# Antibody Fv design against a Microbacterium DUF3263 domain-containing protein

Target, the DUF3263 domain-containing protein from Microbacterium: MPAPTVQQLLDFEAAHADGLGDIEGEIRRMLGIPPARYFQLLMRAAATMEGQAHDAITAHRILRQIATSRATAAPSPGRAGPRGARS

Starting design, with VH and VL each numbered sequentially: VH: QVQLVQSGGEVKKPGASVKVSCKASGYFLLQLVISWVRQAPGQGLEWMGWIRLLDGKTKYAQKVQGRVSMTIDTHTSTANMELRSLRSDDTAVYYCAKSWPSLVATRPFGTLDVWGQGTTVTVSS VL: DVVMTQSPLSLPVTLGQPASISCRSSQSLVNSKGNNILSWFQQRPGQSPRRLIYKASYRYSGVPDRFSGSGSGTDFTLKISRVEAEDVGVYYCMQTLQEPLTFGGGTKVEIK

A model of the two together, with the target as the first chain:
């Protein structure tokens, strides 16, 4: 079975960016891949020139989230967050 | 297909701490949010907080703020919840539940779709 | 906090008959895209909660079609068209539009 295209991956993410619904079932049905493979393929698709030309907004949102995660993970985020009165 | 398997039940005294683990099986979970929900005997469901596995960001319910820590171990695909300074009213079944994350910054996920089997924590003198 | 109120608290039903469970929120659950951010769960005796419905009316895969959700805004209903013995348990609504996530108090469905 052919792998999903860069366009298919970005279009899927754009339609499901709010995390609502049976996302794992939709990945299997619409993209023909195990949900475990989705994140890696999506990140690769967002990083390509083809992906950014297809849907720059979605691609940059994904890339921004990855960059923010690397910056946030360096501190101990659980320690800062648990004091809810401070957050 | 994700399955969430939780650690076994525990009996604790007031003032102690408990750590409940929630191991994901089936695939790598970095793009998920794990929520913790508890249920006191004969009672309804109470949300305790969430952790986003991608970056370890957390949010805790006000009622347990200051006593709870949620962490992840990406090598073992395990989320952990520690509750300190236990009281008798912390006696409950503790569930982990997963969500697919929202990439919209204002809300990290849309629902709770897969639940672990639950971990009974009993706090008694 | 969004308060979720379910009724009835207990719902005895004869096998094969319909059941209807109400969930009311203290605030609208409609997001900016017009979707109702309300979920329903089933908890069978001795088991963990199981997903049934998302966005007020959409069934998850594997959920029998005798379960249906409806409603909008602040008033929502879960219906079981013909109750079967396996439907015994406690049903919860939940909103995730706003933090903290909040659940209804539950509705216990039992066979009379």
């Amino acid at each position: 079975m052919p792998a999903p295209t860069v366009q298919q991956l970005l279009d899927f993410e754009a339609a499901h960016a709010d995390g609502l619904g049976d996302i794992e079932g939709e990945i299997r049905r619409m993209l023909g891949i195990p949900p475990a493979r989705y994140f890696q393929l999506l990140m690769r698709a967002a990083a390509t020139m083809e992906g950014q030309a297809h849907d720059a907004i979605t691609a940059h949102r994904i890339l921004r989230q990855i960059a923010t995660s690397r910056a946030t993970a360096a501190p101990s985020p659980g320690r800062a967050g648990p004091r809810g009165a401070r957050s | 297909q994700v399955q969430l398997v939780q650690s076994g039940g525990e009996v604790k005294k007031p003032g102690a701490s408990v750590k409940v683990s929630c191991k994901a099986s089936g695939y790598f979970l970095l793009q998920l949010v794990i929520s913790w929900v508890r249920q006191a005997p004969g009672q309804g469901l109470e949300w305790m907080g969430w952790i986003r596995l991608l970056d370890g960001k957390t949010k805790y319910a006000q009622k347990v703020q200051g006593r709870v820590s949620m962490t992840i171990d990406t090598h073992t695909s395990t989320a952990n919840m520690e509750l300190r300074s236990l009281r008798s009213d912390d006696t409950a079944v503790y569930y982990c539940a997963k969500s697919w994350p929202s990439l919209v910054a204002t809300r990290p996920f849309g629902t709770l779709d897969v639940w672990g089997q639950g971990t009974t924590v009993t706090v008694s003198s | 906090d969004v308060v979720m109120t379910q009724s009835p608290l207990s719902l005895p039903v004869t096998l094969g008959q319909p059941a209807s469970i109400s969930c009311r929120s203290s605030q609208s659950l409609v997001n900016s895209k017009g979707n109702n951010i309300l979920s329903w769960f089933q908890q069978r005796p001795g088991q963990s909660p199981r997903r049934l419905i998302y966005k007020a009316s959409y069934r998850y895969s594997g959920v029998p079609d005798r379960f249906s959700g409806s409603g909008s805004g602040t008033d929502f209903t879960l219906k079981i068209s013909r109750v079967e013995a396996e439907d015994v348990g406690v049903y919860y609504c939940m909103q995730t539009l706003q933090e903290p996530l909040t659940f209804g108090g539950g509705t216990k469905v039992e066979i009379k």

All structures and binding outcomes described here were computed rather than measured.

## The VL surface and CDR-H2

Trial 1 substituted L to Q at VH position 32 and I to V at VL position 37. VH L32 had no stable target contact, while VL I37 lay against target L20. The change was predicted to be neutral for binding, and the starting design remained the running best. In a shifted pose, VH Q32 grazed target E24 and VL V37 still met target L20, suggesting that the smaller hydrophobic side chain sufficed.

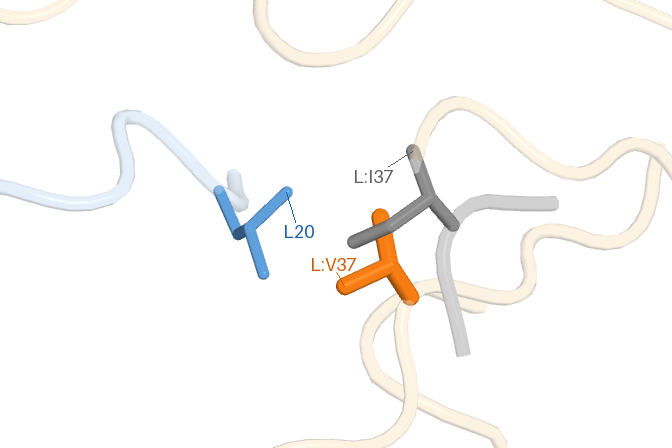
I to V at VL position 37 beside target L20, with the old side chain gray, the new one orange and target residues blue. Dashes in these pictures mark polar contacts in a single prediction; the text goes by what most predictions agree on, which may be fewer bonds.

Trial 2 combined L to V at VH position 54, which contacted target F39 and S69, with F to N at VH position 109, which brushed target D18. With both applied, predicted binding stayed about the same, and neither was kept. VH V54 lost target F39 but made a backbone hydrogen bond to S69, while VH N109 bonded to the backbone of target A17 and D18. The polar gains may have offset the lost packing.

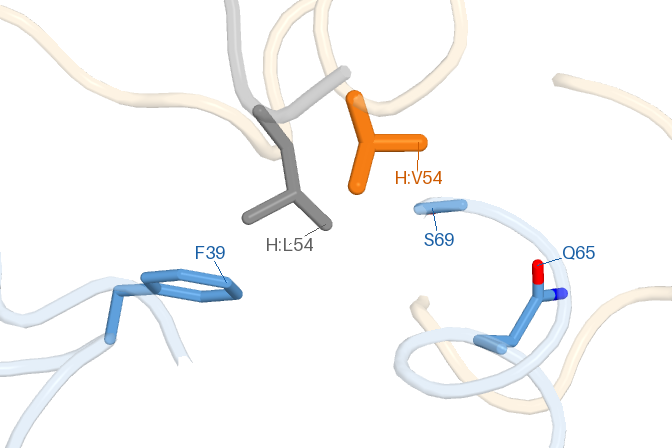
L to V at VH position 54, with target F39, Q65 and S69.

Trial 3 substituted R to K at VH position 52, which only grazed target Q65. This yielded a predicted binder roughly equivalent to the running best and was not retained. VH K52 made no lasting contact, so the arginine had probably contributed little.

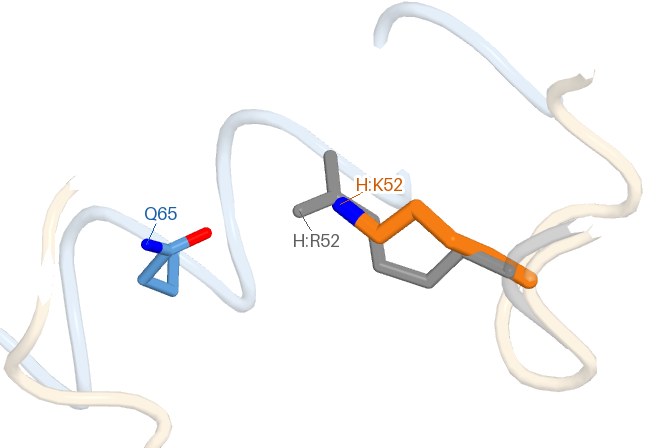
R to K at VH position 52, with target Q65.

Trial 4 substituted K to L at VL position 55, which rested against target L20. The change was predicted to hurt binding and was dropped. The pose moved, and VL L55 scarcely reached target L20. Lysine's long, flexible chain may have covered that leucine better than a shorter, branched one could.

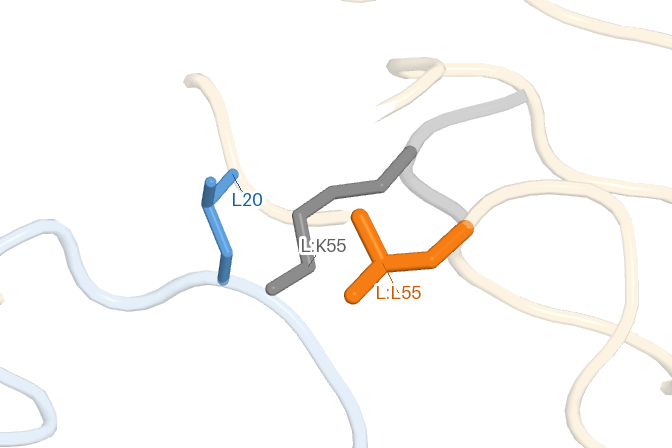
K to L at VL position 55, with target L20.

Trial 5 made three VH substitutions: L to R at position 54, D to H at 55 and F to K at 109. The original residues met target F39 and S69, target S69 alone, and the edge of target D18, respectively. With these applied, binding was expected to weaken, and they were discarded. In an altered pose, VH R54 traded target F39 for Q65, VH H55 left target S69 and grazed T68, and VH K109 only brushed target D18. Reduced CDR-H2 packing was a possible cause, although no substitution was isolated.

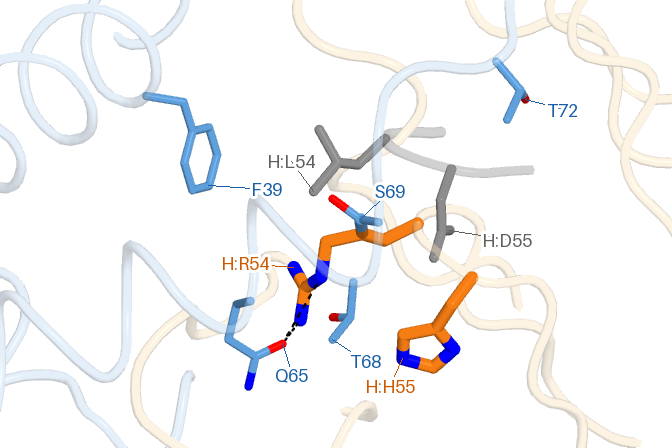
L to R at VH position 54 and D to H at 55, with target F39, Q65, T68, S69 and T72.

Trial 6 combined L to I at VH position 54, T to V at VH position 58 and Y to K at VL position 60. VH L54 contacted target F39 and S69, VH T58 had no stable contact, and VL Y60 covered target G21. The set yielded a much looser predicted binder and was rejected. VH I54 kept only target F39, VH V58 stayed clear, and VL K60 moved to target D22. The binder repositioned, and VH Y27 lost its hydrogen bond to target E24. The damage could not be assigned to one substitution.

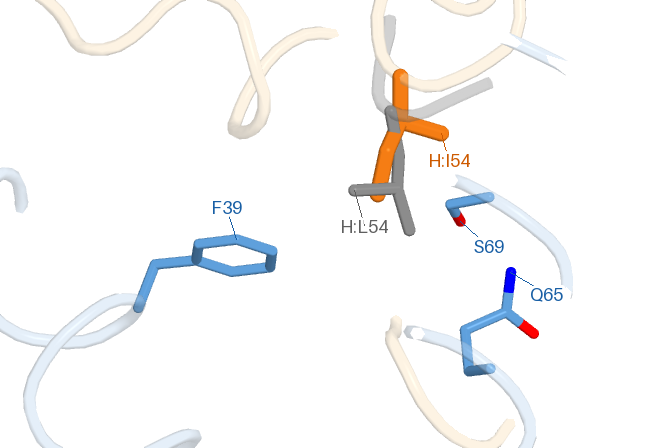
L to I at VH position 54, with target F39, Q65 and S69.

Trial 7 substituted Y to I at VL position 54, a framework residue lying against target G21. The change was predicted to hurt binding and was not kept. VL I54 contacted target L20 instead. Glycine leaves its backbone exposed, and a flat ring probably covered this loop better than a branched side chain.

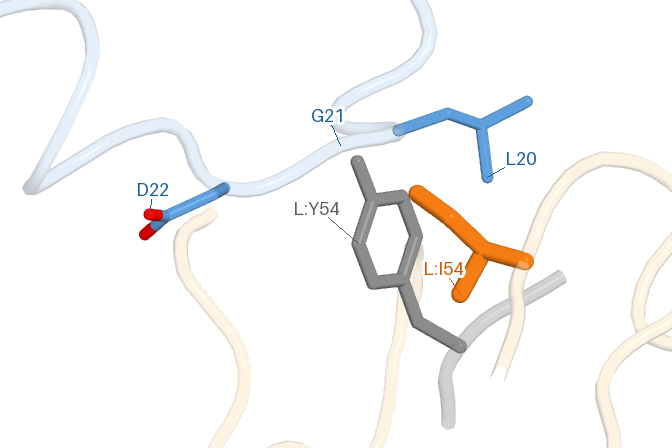
Y to I at VL position 54, with target L20, G21 and D22.

Trial 8 combined V to T at VH position 33, R to K at VH position 52 and I to V at VL position 37. VH V33 had no stable contact, VH R52 grazed target Q65, and VL I37 met target L20. With these applied, binding was expected to strengthen, and the design became the running best. The substituted positions kept their contact patterns, but a new pose let VH T111 hydrogen-bond to the target G21 backbone and VL N31 to target D18. It also brought VH D113 near the like-charged target D22. The benefit appeared indirect. VH T33 was the only substitution absent from earlier neutral trials, but it was never tested alone.

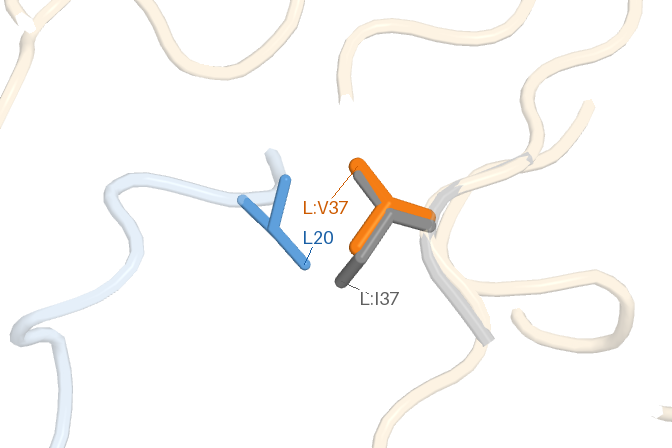
I to V at VL position 37 beside target L20, with the old binder laid onto the new pose.

## CDR-H3 and the neighboring VL loops

Trial 9 substituted P to T at VH position 101, which brushed target G19. This yielded a tighter predicted binder, which became the running best. VH T101 itself made no stable contact, but VH L29 now reached target E24 and P35, and VH L30 reached target F39. VH Y27 lost its hydrogen bond to target E24. Removing proline's backbone constraint may have let the loops settle more favorably.

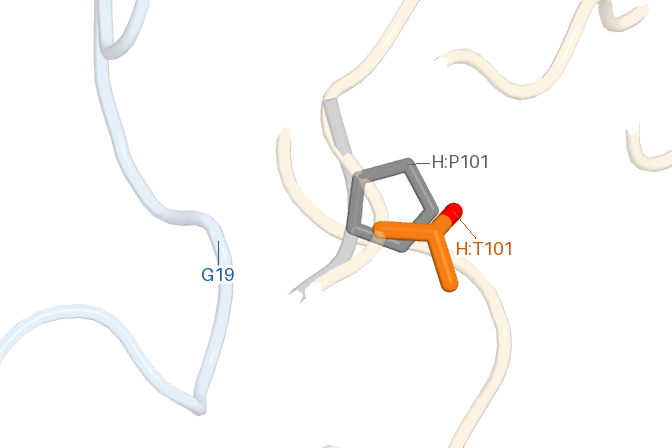
P to T at VH position 101, with target G19.

Trial 10 substituted Y to F at VL position 60, which now covered target G21 and D22. The change was predicted to be neutral for binding and was not adopted. VL F60 kept the same contacts, suggesting that the hydroxyl was dispensable.

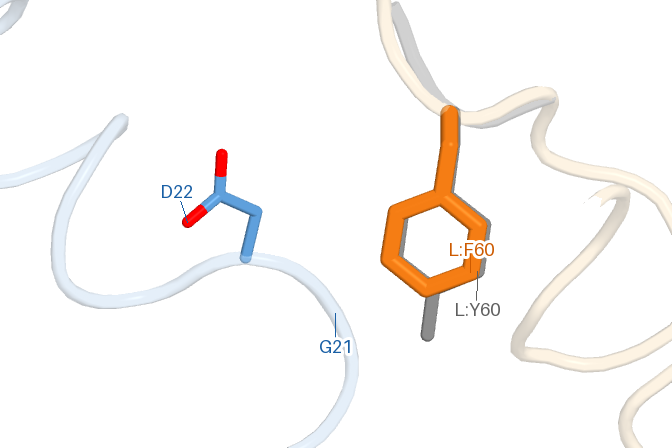
Y to F at VL position 60, with target G21 and D22.

Trial 11 substituted K to W at VL position 33, which hydrogen-bonded to the backbone of target A14 and A15. With tryptophan there, predicted binding was essentially unchanged, and the running best stood. The pose adjusted, and VL W33 lay against target A17 and D18. Ring packing may have compensated for the lost hydrogen bonds.

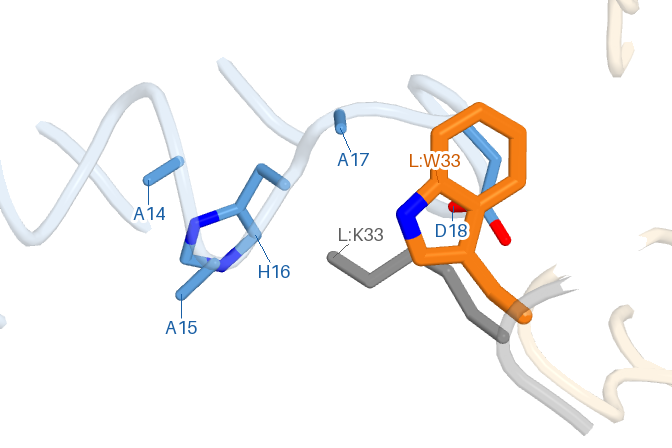
K to W at VL position 33, with target A14 through D18.

## CDR-H1 and CDR-H3

Trial 12 substituted Y to N at VH position 27 and L to T at VH position 29. VH Y27 contacted target A36, and VH L29 contacted target E24, P35 and A36. The pair yielded a tighter predicted binder and became the running best. VH N27 only skimmed target E24 and R28, and VH T29 kept target P35. Meanwhile, VH W100 left target Y38 and gained E13 and H16. Smaller CDR-H1 residues may have allowed CDR-H3 to seat better, although neither was tested separately.

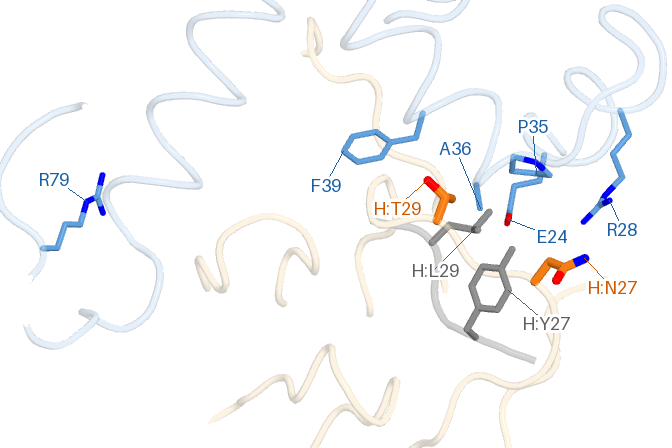
Y to N at VH position 27 and L to T at 29, with target E24, R28, P35 and A36.

Trial 13 combined L to F at VH position 30, L to I at VH position 103 and Y to I at VL position 54. VH L30 met target F39, and VL Y54 covered target L20 and G21. VH L103 contacted target F39 and I62 and made a backbone hydrogen bond to E13. The change was predicted to hurt binding and was dropped. All these contacts survived, and VH F30 and I103 added others, but VH W100 lost target I27 and VH D113 approached the like-charged target E24. VL I54, unfavorable alone in trial 7, may have contributed.

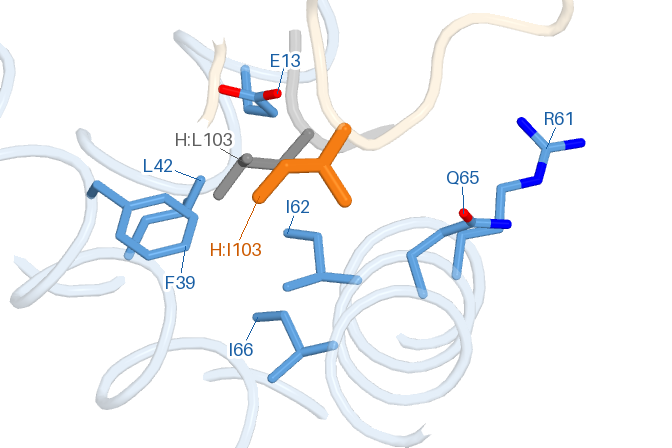
L to I at VH position 103, with target E13, F39, I62 and Q65.

Trial 14 substituted L to N at VH position 103 and V to T at VH position 104. The leucine lay against target F39 and I62, and the valine against target E13, T58 and R61. With both applied, binding was expected to weaken sharply, and they were rejected. Both new residues made backbone hydrogen bonds with target Q65, but VH N103 lost target I62 and VH T104 lost target E13 and T58. Polar side chains probably suited this partly hydrophobic surface poorly.

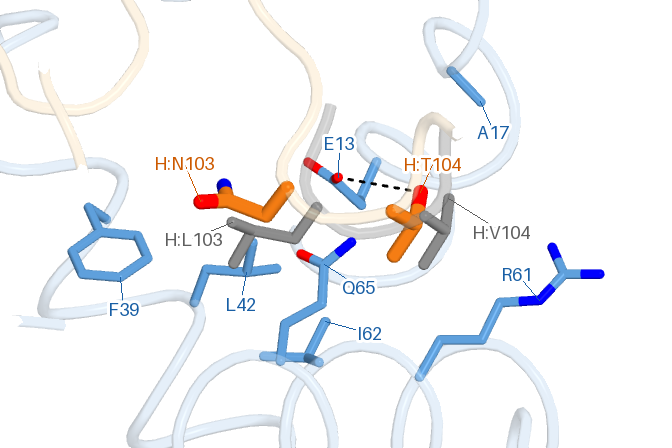
L to N at VH position 103 and V to T at 104, with target E13, F39, R61, I62 and Q65.

Trial 15 substituted L to G at VH position 32, which grazed target E24. This yielded a predicted binder comparable to the running best and was not retained. VH G32 made no stable contact, while VH T29 gained a hydrogen bond to target E24. As in trial 1, the leucine appeared dispensable.

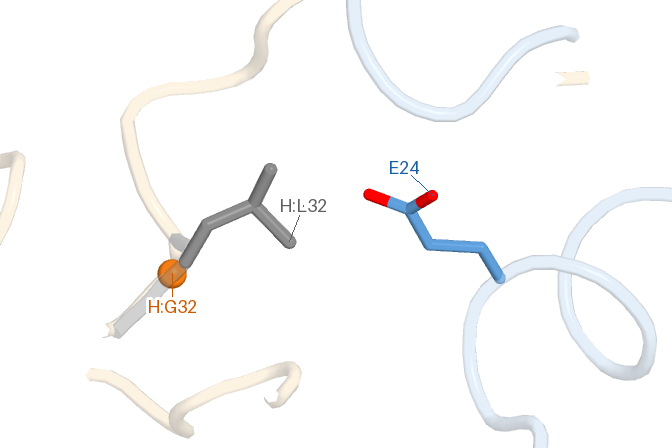
L to G at VH position 32, with target E24.

Trial 16 substituted Q to W at VH position 31 and N to F at VL position 31. VH Q31 hydrogen-bonded to target E13 and touched F39, while VL N31 hydrogen-bonded to target D18. The change was predicted to hurt binding severely and was discarded. VH W31 kept only target F39, VL F31 had no stable contact, and CDR-H2 lost packing. Replacing the amide partners of these carboxylates with bulky rings was the likely cause.

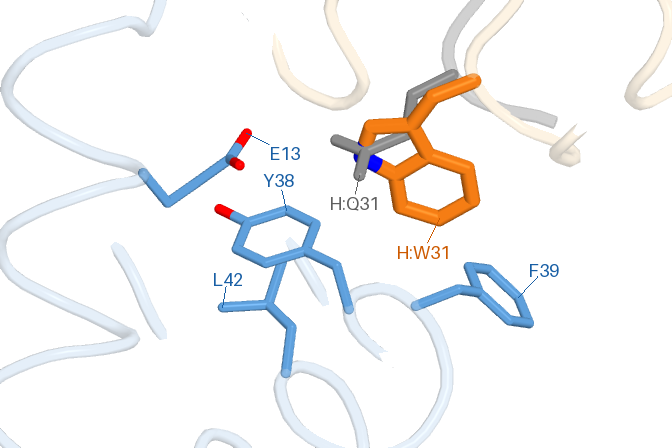
Q to W at VH position 31, with target E13, Y38, F39 and L42.

Trial 17 substituted S to R at VH position 102, which hydrogen-bonded to target E13 and touched A17. With arginine there, binding was expected to weaken greatly, and serine was kept. VH R102 bonded to the target A17 backbone and lay along D18 and G19, while both it and VH W100 lost target E13. Despite its complementary charge, arginine was probably too large for the serine's site.

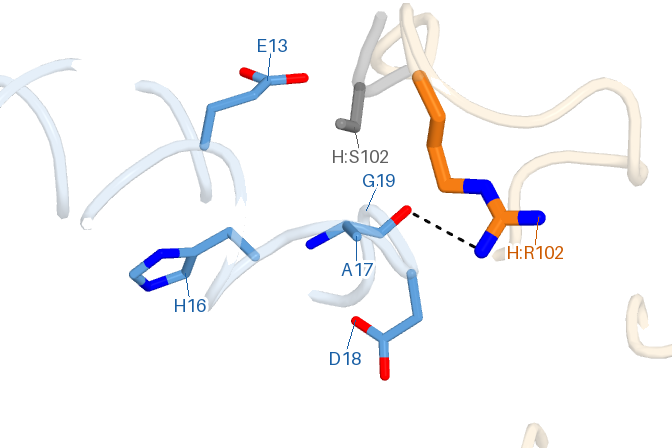
S to R at VH position 102, with target E13 and H16 through G19.

Trial 18 made three VH substitutions: T to D at position 29, W to Y at 100 and T to N at 111. VH T29 met target P35, and VH W100 spanned target E13, H16, G19, I23 and I27. VH T111 touched target L20 and bonded to the G21 backbone. The set yielded a much looser predicted binder and was rejected. VH N111 preserved its contacts, but VH D29 disengaged, and VH Y100 packed only against target I23 while hydrogen-bonding to E13. Losing the broad indole surface plausibly mattered, although it was not isolated.

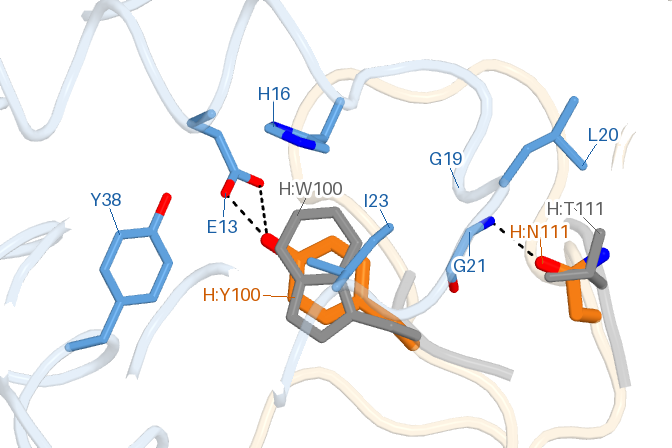
W to Y at VH position 100 and T to N at 111, with target E13, H16, G19, L20, G21 and I23.

## The interface as a whole

The best design overall came from trial 12 and carried VH N27, T29, T33, K52 and T101 with VL V37. It was predicted to bind far better than the starting design, with a confidently modelled interface.

Final design: VH: QVQLVQSGGEVKKPGASVKVSCKASGNFTLQLTISWVRQAPGQGLEWMGWIKLLDGKTKYAQKVQGRVSMTIDTHTSTANMELRSLRSDDTAVYYCAKSWTSLVATRPFGTLDVWGQGTTVTVSS VL: DVVMTQSPLSLPVTLGQPASISCRSSQSLVNSKGNNVLSWFQQRPGQSPRRLIYKASYRYSGVPDRFSGSGSGTDFTLKISRVEAEDVGVYYCMQTLQEPLTFGGGTKVEIK

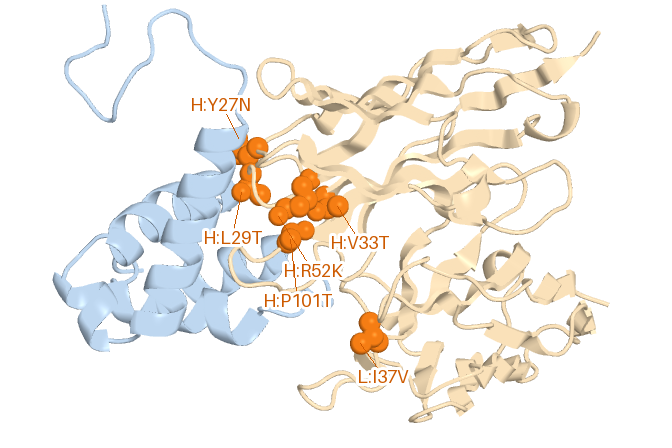
The whole final complex, with the target pale blue, the binder pale orange and side chains that differ from the start as orange spheres.

The predictions favored an interface centered on CDR-H3, with a broad ring at VH 100 spanning target H16, I23 and I27, a small hydrogen-bonding residue at VH 102 facing target E13, and hydrophobic residues at VH 103 and 104 against target F39, I62 and T58. Amides at VH 31 and VL 31 suited target E13 and D18, while VH K98 and VL R51 formed salt bridges with target E24 and D22. Over target L20 to D22, the preferred surface had aromatic rings at VL 54 and 60, lysine at VL 55 and a small hydrophobic residue at VL 37.

The predictions also favored threonine over proline at VH 101 and smaller polar residues at VH 27 and 29 as a pair. They argued against bulk at VH 102, polar replacements at VH 103 and 104 together, large rings replacing both amides, and branched aliphatic residues at VL 54 or 55. Extra contacts alone did not ensure better predicted binding, and the gains appeared to come mainly from how the surrounding loops met the target.